# Minibinder interface review: a SUI1 domain-containing protein from Parachlamydiaceae

The binder covers two adjoining surfaces of its target, a SUI1 domain-containing protein from Parachlamydiaceae. One is a long, proline-rich loop near the N-terminus that mixes hydrophobic and acidic side chains. The other lies on the folded domain, mostly along its strands. The binder is a 91-residue miniprotein with three helices.

Target sequence: MPFTIGGEWIPEPMPAIKSKHPIKVIKEKRGSSIVTIILNLPLQTEELKFLCSTLKQKFGCGGAVKSNQIELQGDKVQRVKDHLKLKKS

Starting binder sequence: SLLEERRVLAEVVRIARRLARLVRRLLESDDKEEMKRLLAETERTLAELERKVAEFFRVAPGAYEKKKEMMEFMALARQNIEYYADILRKA

Predicted complex (target, then binder):
Amino acid sequence: MPFTIGGEWIPEPMPAIKSKHPIKVIKEKRGSSIVTIILNLPLQTEELKFLCSTLKQKFGCGGAVKSNQIELQGDKVQRVKDHLKLKKS
Amino acid sequence: SLLEERRVLAEVVRIARRLARLVRRLLESDDKEEMKRLLAETERTLAELERKVAEFFRVAPGAYEKKKEMMEFMALARQNIEYYADILRKA
Repeated sequence: MPFTIGGEWIPEPMPAIKSKHPIKVIKEKRGSSIVTIILNLPLQTEELKFLCSTLKQKFGCGGAVKSNQIELQGDKVQRVKDHLKLKKS
Repeated sequence: SLLEERRVLAEVVRIARRLARLVRRLLESDDKEEMKRLLAETERTLAELERKVAEFFRVAPGAYEKKKEMMEFMALARQNIEYYADILRKA
């Protein structure tokens, strides 16, 4: 829903953040390589390890669970979003 | 004066539009370094908006609906900034 201030329309609506911790998938350049990071997964450690293994096998890449996050080698942002059925940004 | 009130309101709207565009860019970004740059600019822009809104509160007695809109807009922007700051801290 667009915001107005004093009758002036603000055309770029800002989203309401309803969940405290929505799942986010980002990429980070580390030297000459790229890592995909999956944050805020509502999963326990063993569930994270299983998902990580599934994604590694599905995408043919390396990866690990670190700090309750999954890291994958390369730019897998869109493939992860598709697998998790997340809304495209 | 009404002239000064209108001038300050126009500035509030200008900054609010810029802030909303920055938040949209954050929403659309999946690149950590780009998000860091955008977040820093978004934080600075919210600070600029807060100062201009304070000026509006001083020059516009009785403009309660506009003031409410400004407060709600800033609260929504702050909510977004906190979310993206948390993402970048954890990543």

Every structure and every effect on binding described here is computed, not measured. Each mutant is compared with its parent, the best design at that point.

## The N-terminal loop and the strand contacts

The first mutant changes V to N at position 13 and F to L at position 73. In the parent, binder V13 on helix 1 rests against target I5 and E8, while binder F73 on helix 3 touches target F3, I5, I10 and M14. By the model, the mutant is about as likely to bind as the parent, which stays. The pose shifts, leaving binder N13 against target W9 and binder L73 against only target M14. New contacts, such as binder V12 with target W9, may offset the lost ones.

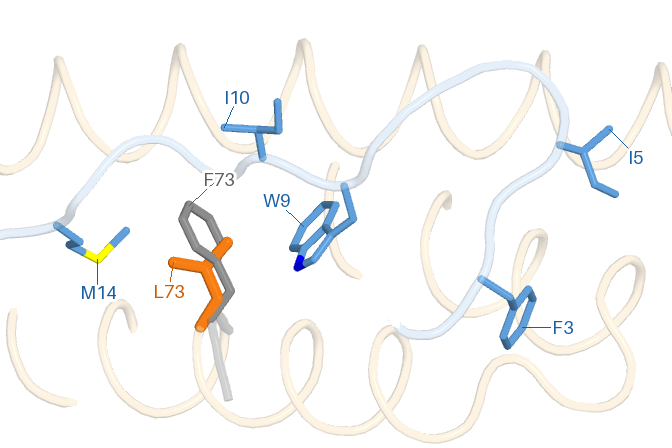
F to L at position 73 with target F3, I5, W9, I10 and M14, showing the old side chain in gray, the new one in orange and target residues in blue. Throughout, dashed lines are the polar contacts of just the one model drawn; the text counts only contacts that most of the models share.

The next pairs K to F at position 32 with K to H at position 90. Binder K32 lies against target I26 and E28, with a salt bridge to E28 and a backbone hydrogen bond to target K27. Binder K90 hydrogen-bonds to target N40 and, through its backbone, to target Q69. The model finds this mutant less likely to bind, and it is set aside. Binder F32 keeps the packing and backbone bond but cannot form the salt bridge, binder H90 has no lasting contact, and the pose moves. Lost polar interactions at either site could be responsible.

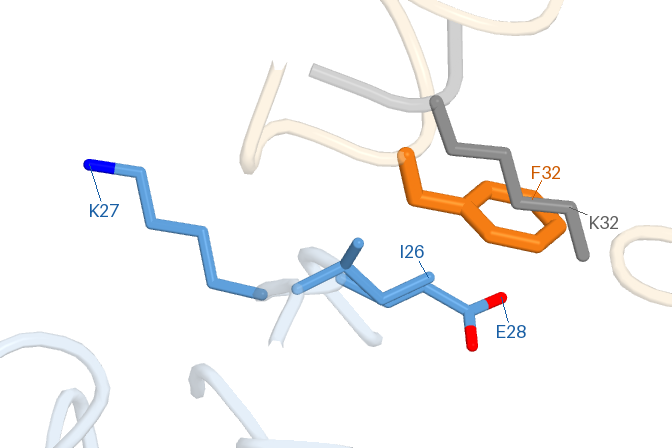
K to F at position 32, with target I26, K27 and E28.

R to K at position 17 replaces an arginine that forms a salt bridge with target E8, bonds to the backbone of target W9 and touches target I10 and P11. The predicted likelihood of binding is about the same, so the arginine stays. The lysine retains only the contacts with target I10 and P11, which suggests that the arginine's polar bonds add little in this parent.

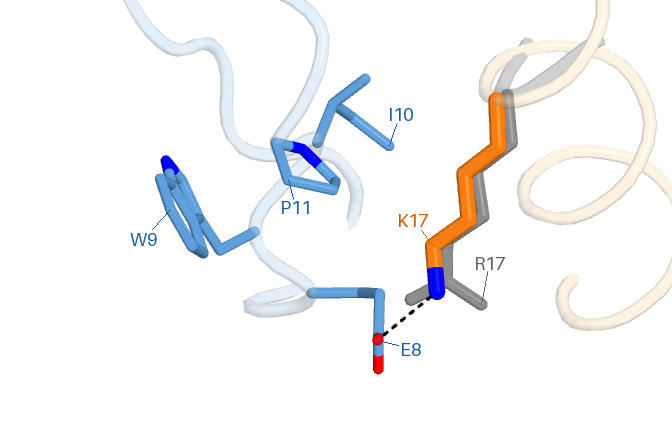
R to K at position 17, with target E8, W9, I10 and P11.

Two glutamates change together, E to Q at position 41 and E to R at position 72. Binder E41 has no regular partner on the target, and binder E72 only grazes target F3. Binding is neither more nor less likely by the model, and neither mutation is kept. Neither new residue holds a target contact, and binder N80 stops packing against target P15. Both positions appear peripheral.

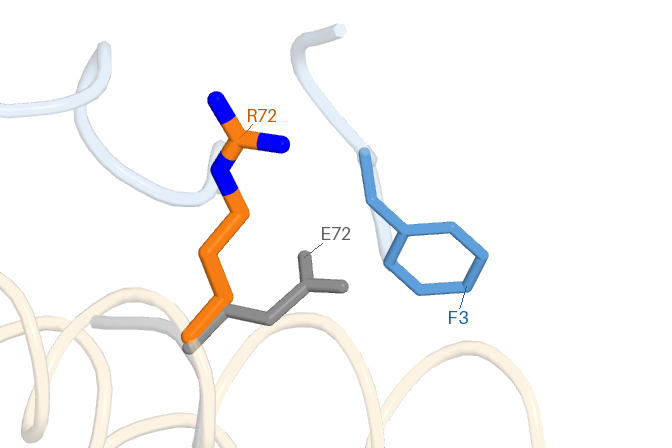
E to R at position 72, with target F3.

Another mutant combines R to F at position 21 with D to T at position 31. Binder R21 on helix 1 lies against target E12, and binder D31, in the loop that follows, against target K27. This pair is far less likely to bind, by the model, and is dropped. The threonine still touches target K27, but the phenylalanine finds no partner. The pose shifts, and binder V13 and R17 lose their contacts with target E8. Each mutation removes a charge beside an opposite charge on the target, a plausible cost that this mutant cannot assign to either one.

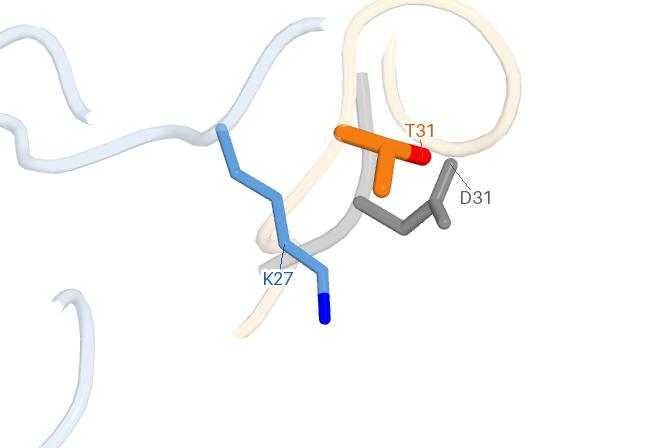
D to T at position 31, with target K27.

R to H at position 17 again replaces the arginine that reaches target E8, W9, I10 and P11. The model rates binding about equally likely, and the parent stands. Like lysine, histidine keeps just the contacts with target I10 and P11. Binder L19, V23 and L27 gain contacts around target M14 and P15, while binder V13 leaves target I5. Position 17 seems to tolerate quite different shapes.

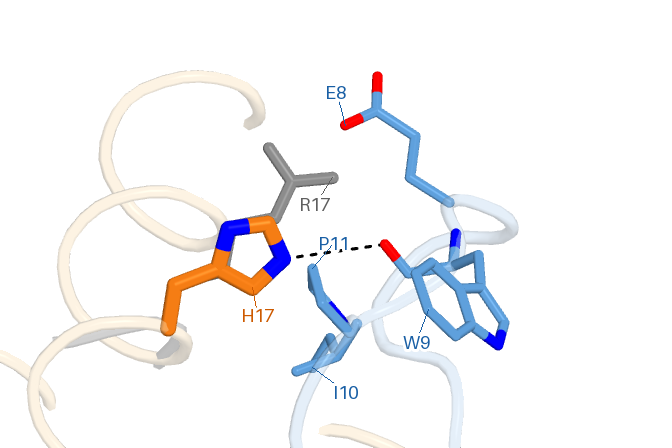
R to H at position 17, with target E8, W9, I10 and P11.

## Helices 1 and 3 along the target loop

Two aromatic residues on helix 3 change next, F to Y at position 73 and Y to F at position 83. Binder F73 touches target F3, I5, I10 and M14, and binder Y83 sits against target I17 and P22. By the model, this mutant is more likely to bind, and it becomes the parent with both mutations.

Binder Y73 now lies against target W9, P11 and M14 and hydrogen-bonds to the backbone of target E12, while binder F83 keeps the old partners. Contacts along the loop reorganize: binder V12 and V13 meet target W9, and binder R17 gives up its salt bridge to target E8. The added hydroxyl at position 73 may help fix the loop in place, although the mutation at position 83 could also contribute.

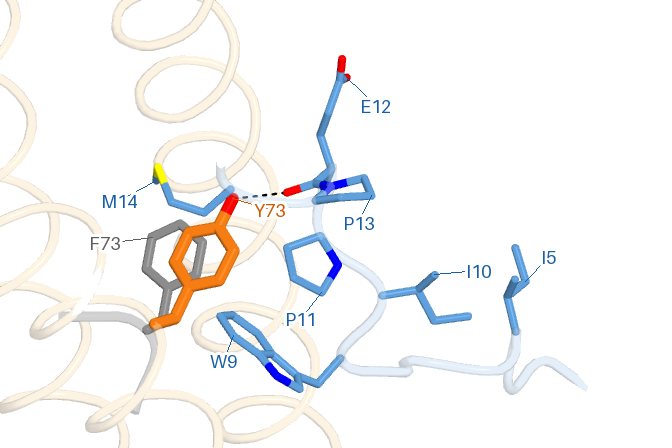
F to Y at position 73, with target I5 and W9 through M14.

L to I at position 2 alters a residue at the start of helix 1 that has no consistent target contact. Predicted binding is about as likely as before, and leucine is retained. The isoleucine only brushes target I5, probably too lightly to matter.

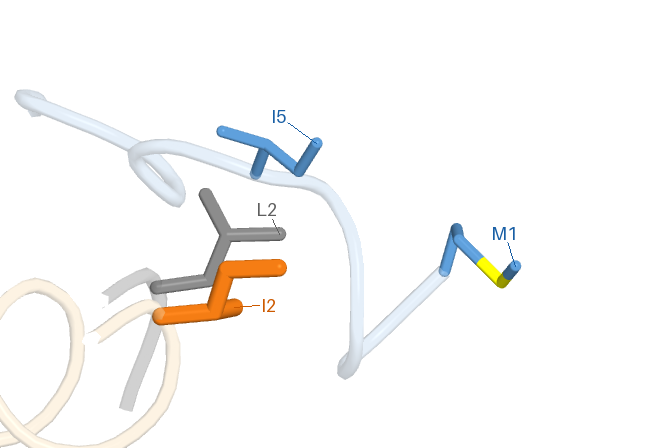
L to I at position 2, with target M1 and I5.

R to F at position 21 now comes alone, in a parent where the arginine both touches target E12 and forms a salt bridge with it. The model sees essentially no change in the likelihood of binding, and the mutation is not carried forward. The phenylalanine makes no stable contact, so this salt bridge looks dispensable. That points to the threonine at position 31, or the combination, as the cause of the earlier large drop, though the two parents differ.

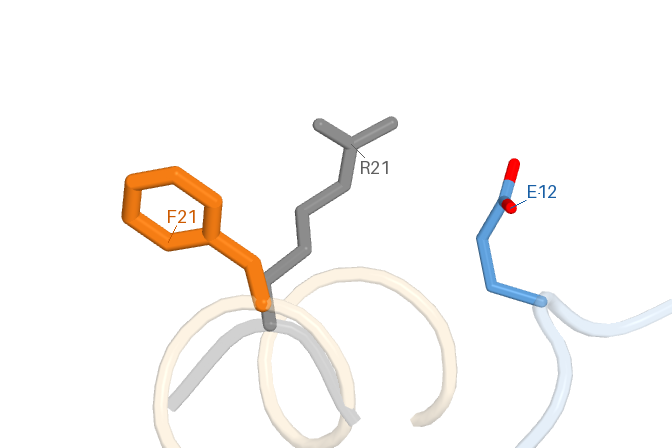
R to F at position 21, with target E12.

L to N at position 9 puts a polar side chain where leucine rests against target G7, E8 and W9. This mutant is about as likely to bind, by the model, so the parent is unchanged. The asparagine keeps target G7 and bonds to the backbone of target E8, while binder L2, E5 and R6 pick up contacts with target T4 through G6. These gains may balance the lost hydrophobic packing.

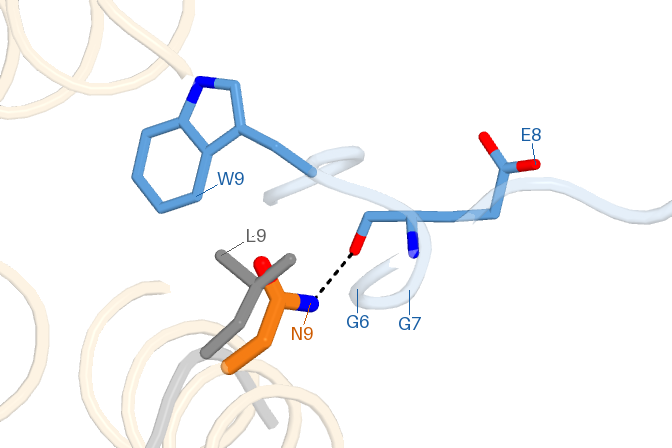
L to N at position 9, with target G6, G7, E8 and W9.

## The strand surface around target K24 and N40

K to H at position 90, on its own, replaces the lysine that bonds to target N40 and Q69. Binding is less likely by the model, and the lysine stays. Histidine preserves the bond from the binder backbone to target Q69 but loses the one to target N40, and binder M35 parts from target I26. The long, flexible lysine probably reaches a partner that histidine cannot, which also fits the earlier double mutant carrying this mutation.

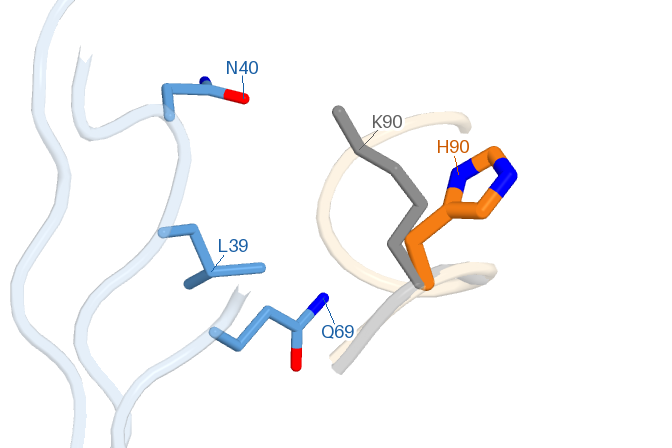
K to H at position 90, with target L39, N40 and Q69.

L to R at position 26 changes a residue late in helix 1 that has only a glancing contact with target K24. The model makes this mutant far less likely to bind, and it is discarded. The arginine does not settle against the target, binder A20 loses target M14, and binder I87 loses target K24. Direct contacts do not explain so large an effect. The leucine may support the binder's own helix packing, which a charged side chain could disturb.

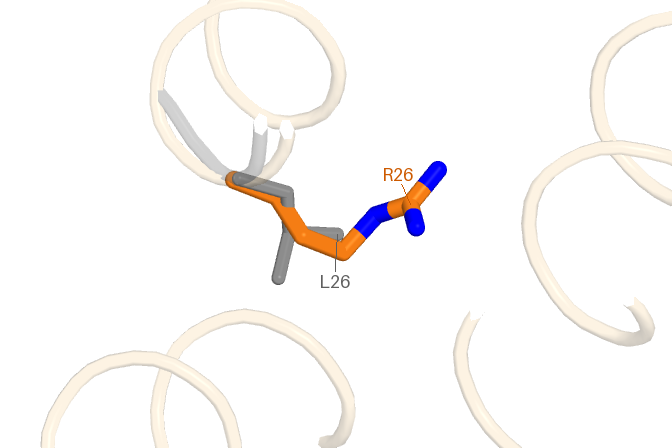
L to R at position 26, with no target residue near enough to draw.

I to N at position 87 replaces a helix 3 side chain that sits against target K24 and L39. The result is less likely to bind, by the model, and isoleucine is kept. The asparagine still touches target L39 and adds a hydrogen bond to target N40, but it loses target K24. An amide must shed bound water to make such a bond, so the gain may not repay the lost nonpolar packing.

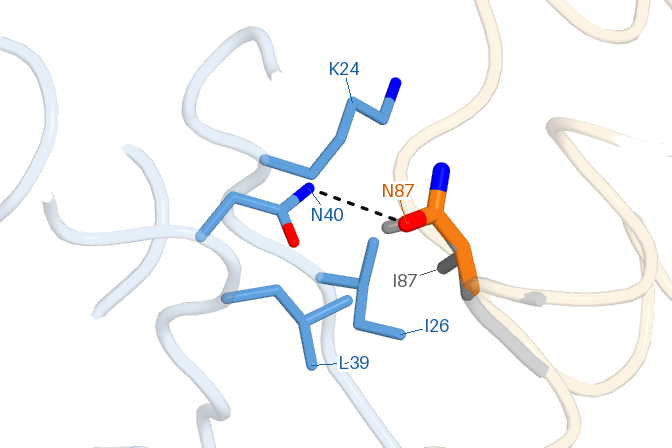
I to N at position 87, with target K24, I26, L39 and N40.

## The loop from target T4 to W9

M to R at position 70 exchanges a methionine that lies against target W9. The modelled likelihood of binding holds about level, and the parent remains. The arginine also lies against target W9, though some contacts go, including the hydrogen bond from binder E69 to that tryptophan. Its long side chain may cover the ring much as methionine does.

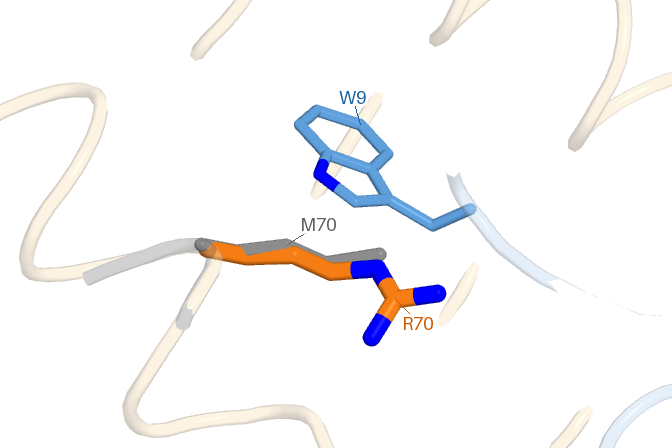
M to R at position 70, with target W9.

R to A at position 6 shortens a helix 1 side chain with no persistent target contact. By the model, mutant and parent are about equally likely to bind, so the arginine is kept. The alanine just skims target G6, and binder M35 loses target I26. Position 6 appears to contribute little to the interface.

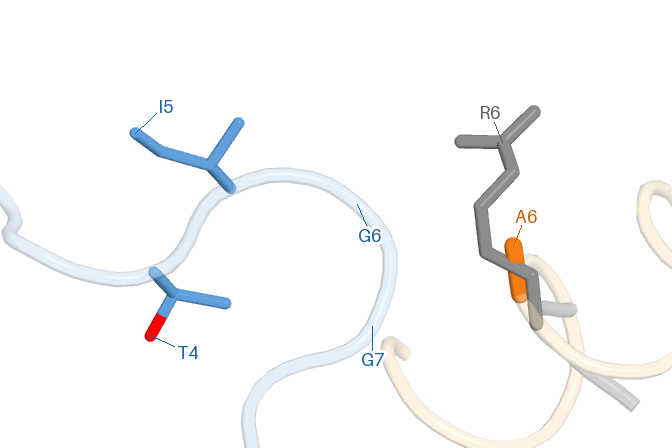
R to A at position 6, with target T4, I5, G6 and G7.

## Helix 3 and the target from W9 to K24

Y to N at position 84 removes a ring that makes only faint contact with target I17 and K24. The model finds the mutant more likely to bind, and it becomes the parent. The asparagine itself scarcely reaches target K24. Elsewhere, however, binder L27 meets target P15, the backbone of binder S29 bonds to target K24, and binder M35 settles against that same lysine. The benefit is probably indirect, with the smaller residue leaving room for its neighbors to engage.

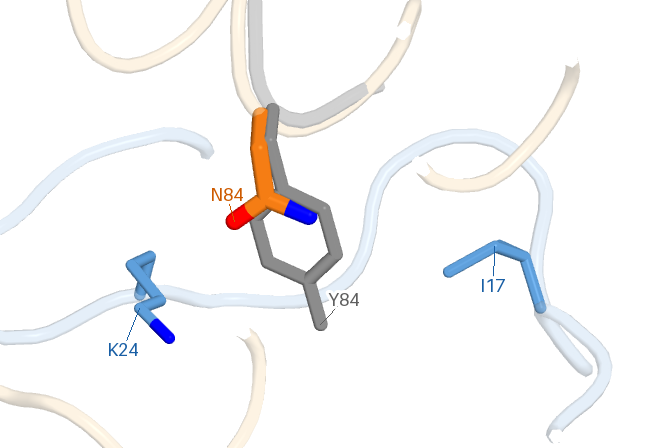
Y to N at position 84, with target I17 and K24.

F to L at position 83 replaces the ring that rests on target I17 and P22. Binding becomes more likely, by the model, and the mutation is carried forward. The leucine keeps both partners and adds target K20. Tyrosine, phenylalanine and leucine all reach this patch, so it seems to need no aromatic ring, and the branched aliphatic shape may fit it better.

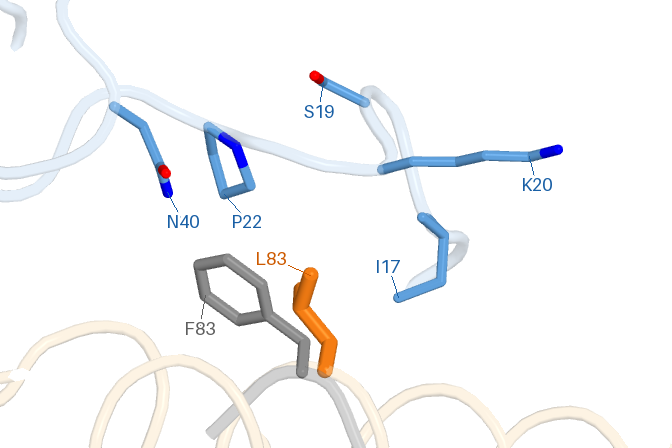
F to L at position 83, with target I17, S19, K20, P22 and N40.

M to D at position 35 comes together with Y to S at position 73. Binder M35 touches target K24, while binder Y73 contacts target W9, P11 and M14 and bonds to the backbone of target E12. This mutant is far less likely to bind, by the model, and the parent is retained. The binder cannot be placed reliably on the target, so no new contacts can be read. Serine lacks tyrosine's ring and reach, and aspartate puts a charge at a hydrophobic position. Either change, or both, could account for the drop.

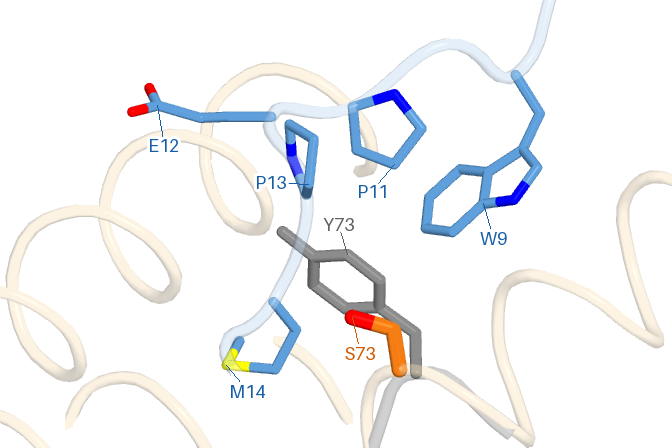
Y to S at position 73, overlaid on the parent's pose, with target W9, P11, E12, P13 and M14.

## The interface as a whole

The best design differs from the start by F to Y at position 73, Y to L at position 83 and Y to N at position 84. By the model, it is far more likely to bind than the start, and its interface is predicted with confidence.

Best binder sequence: SLLEERRVLAEVVRIARRLARLVRRLLESDDKEEMKRLLAETERTLAELERKVAEFFRVAPGAYEKKKEMMEYMALARQNIELNADILRKA

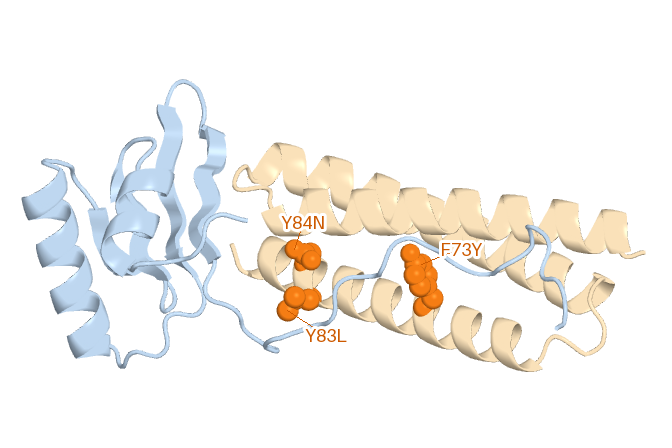
The whole final complex, with the target in pale blue, the binder in pale orange and the side chains that differ from the start as orange spheres.

The predictions favor a binder that surrounds two hydrophobic side chains of the target loop. Target W9 is covered by binder L9, V12, V13, A16, K66, E69 and M70, and target M14 by binder L19, A20, V23, L76 and A77. A tyrosine at binder position 73 touches both and bonds to the loop backbone, although its contribution is never isolated. Farther along helix 3, the model prefers leucine to phenylalanine at position 83, against target I17, K20 and P22, and the smaller asparagine to tyrosine at position 84.

On the folded domain, the predictions favor a hydrophobic side chain at binder position 87 and a lysine at position 90 that reaches target N40. They also support keeping binder D30, D31 and K32, which line the target strand around K27. Binder positions 2, 6, 9, 17, 21, 41, 70 and 72 accept the substitutions tried with little predicted change, position 21 when mutated alone. The changes to avoid, by the model, are arginine at position 26, asparagine at 87 and histidine at 90, along with removing the charges at 21 and 31 together or putting short polar residues at both 35 and 73.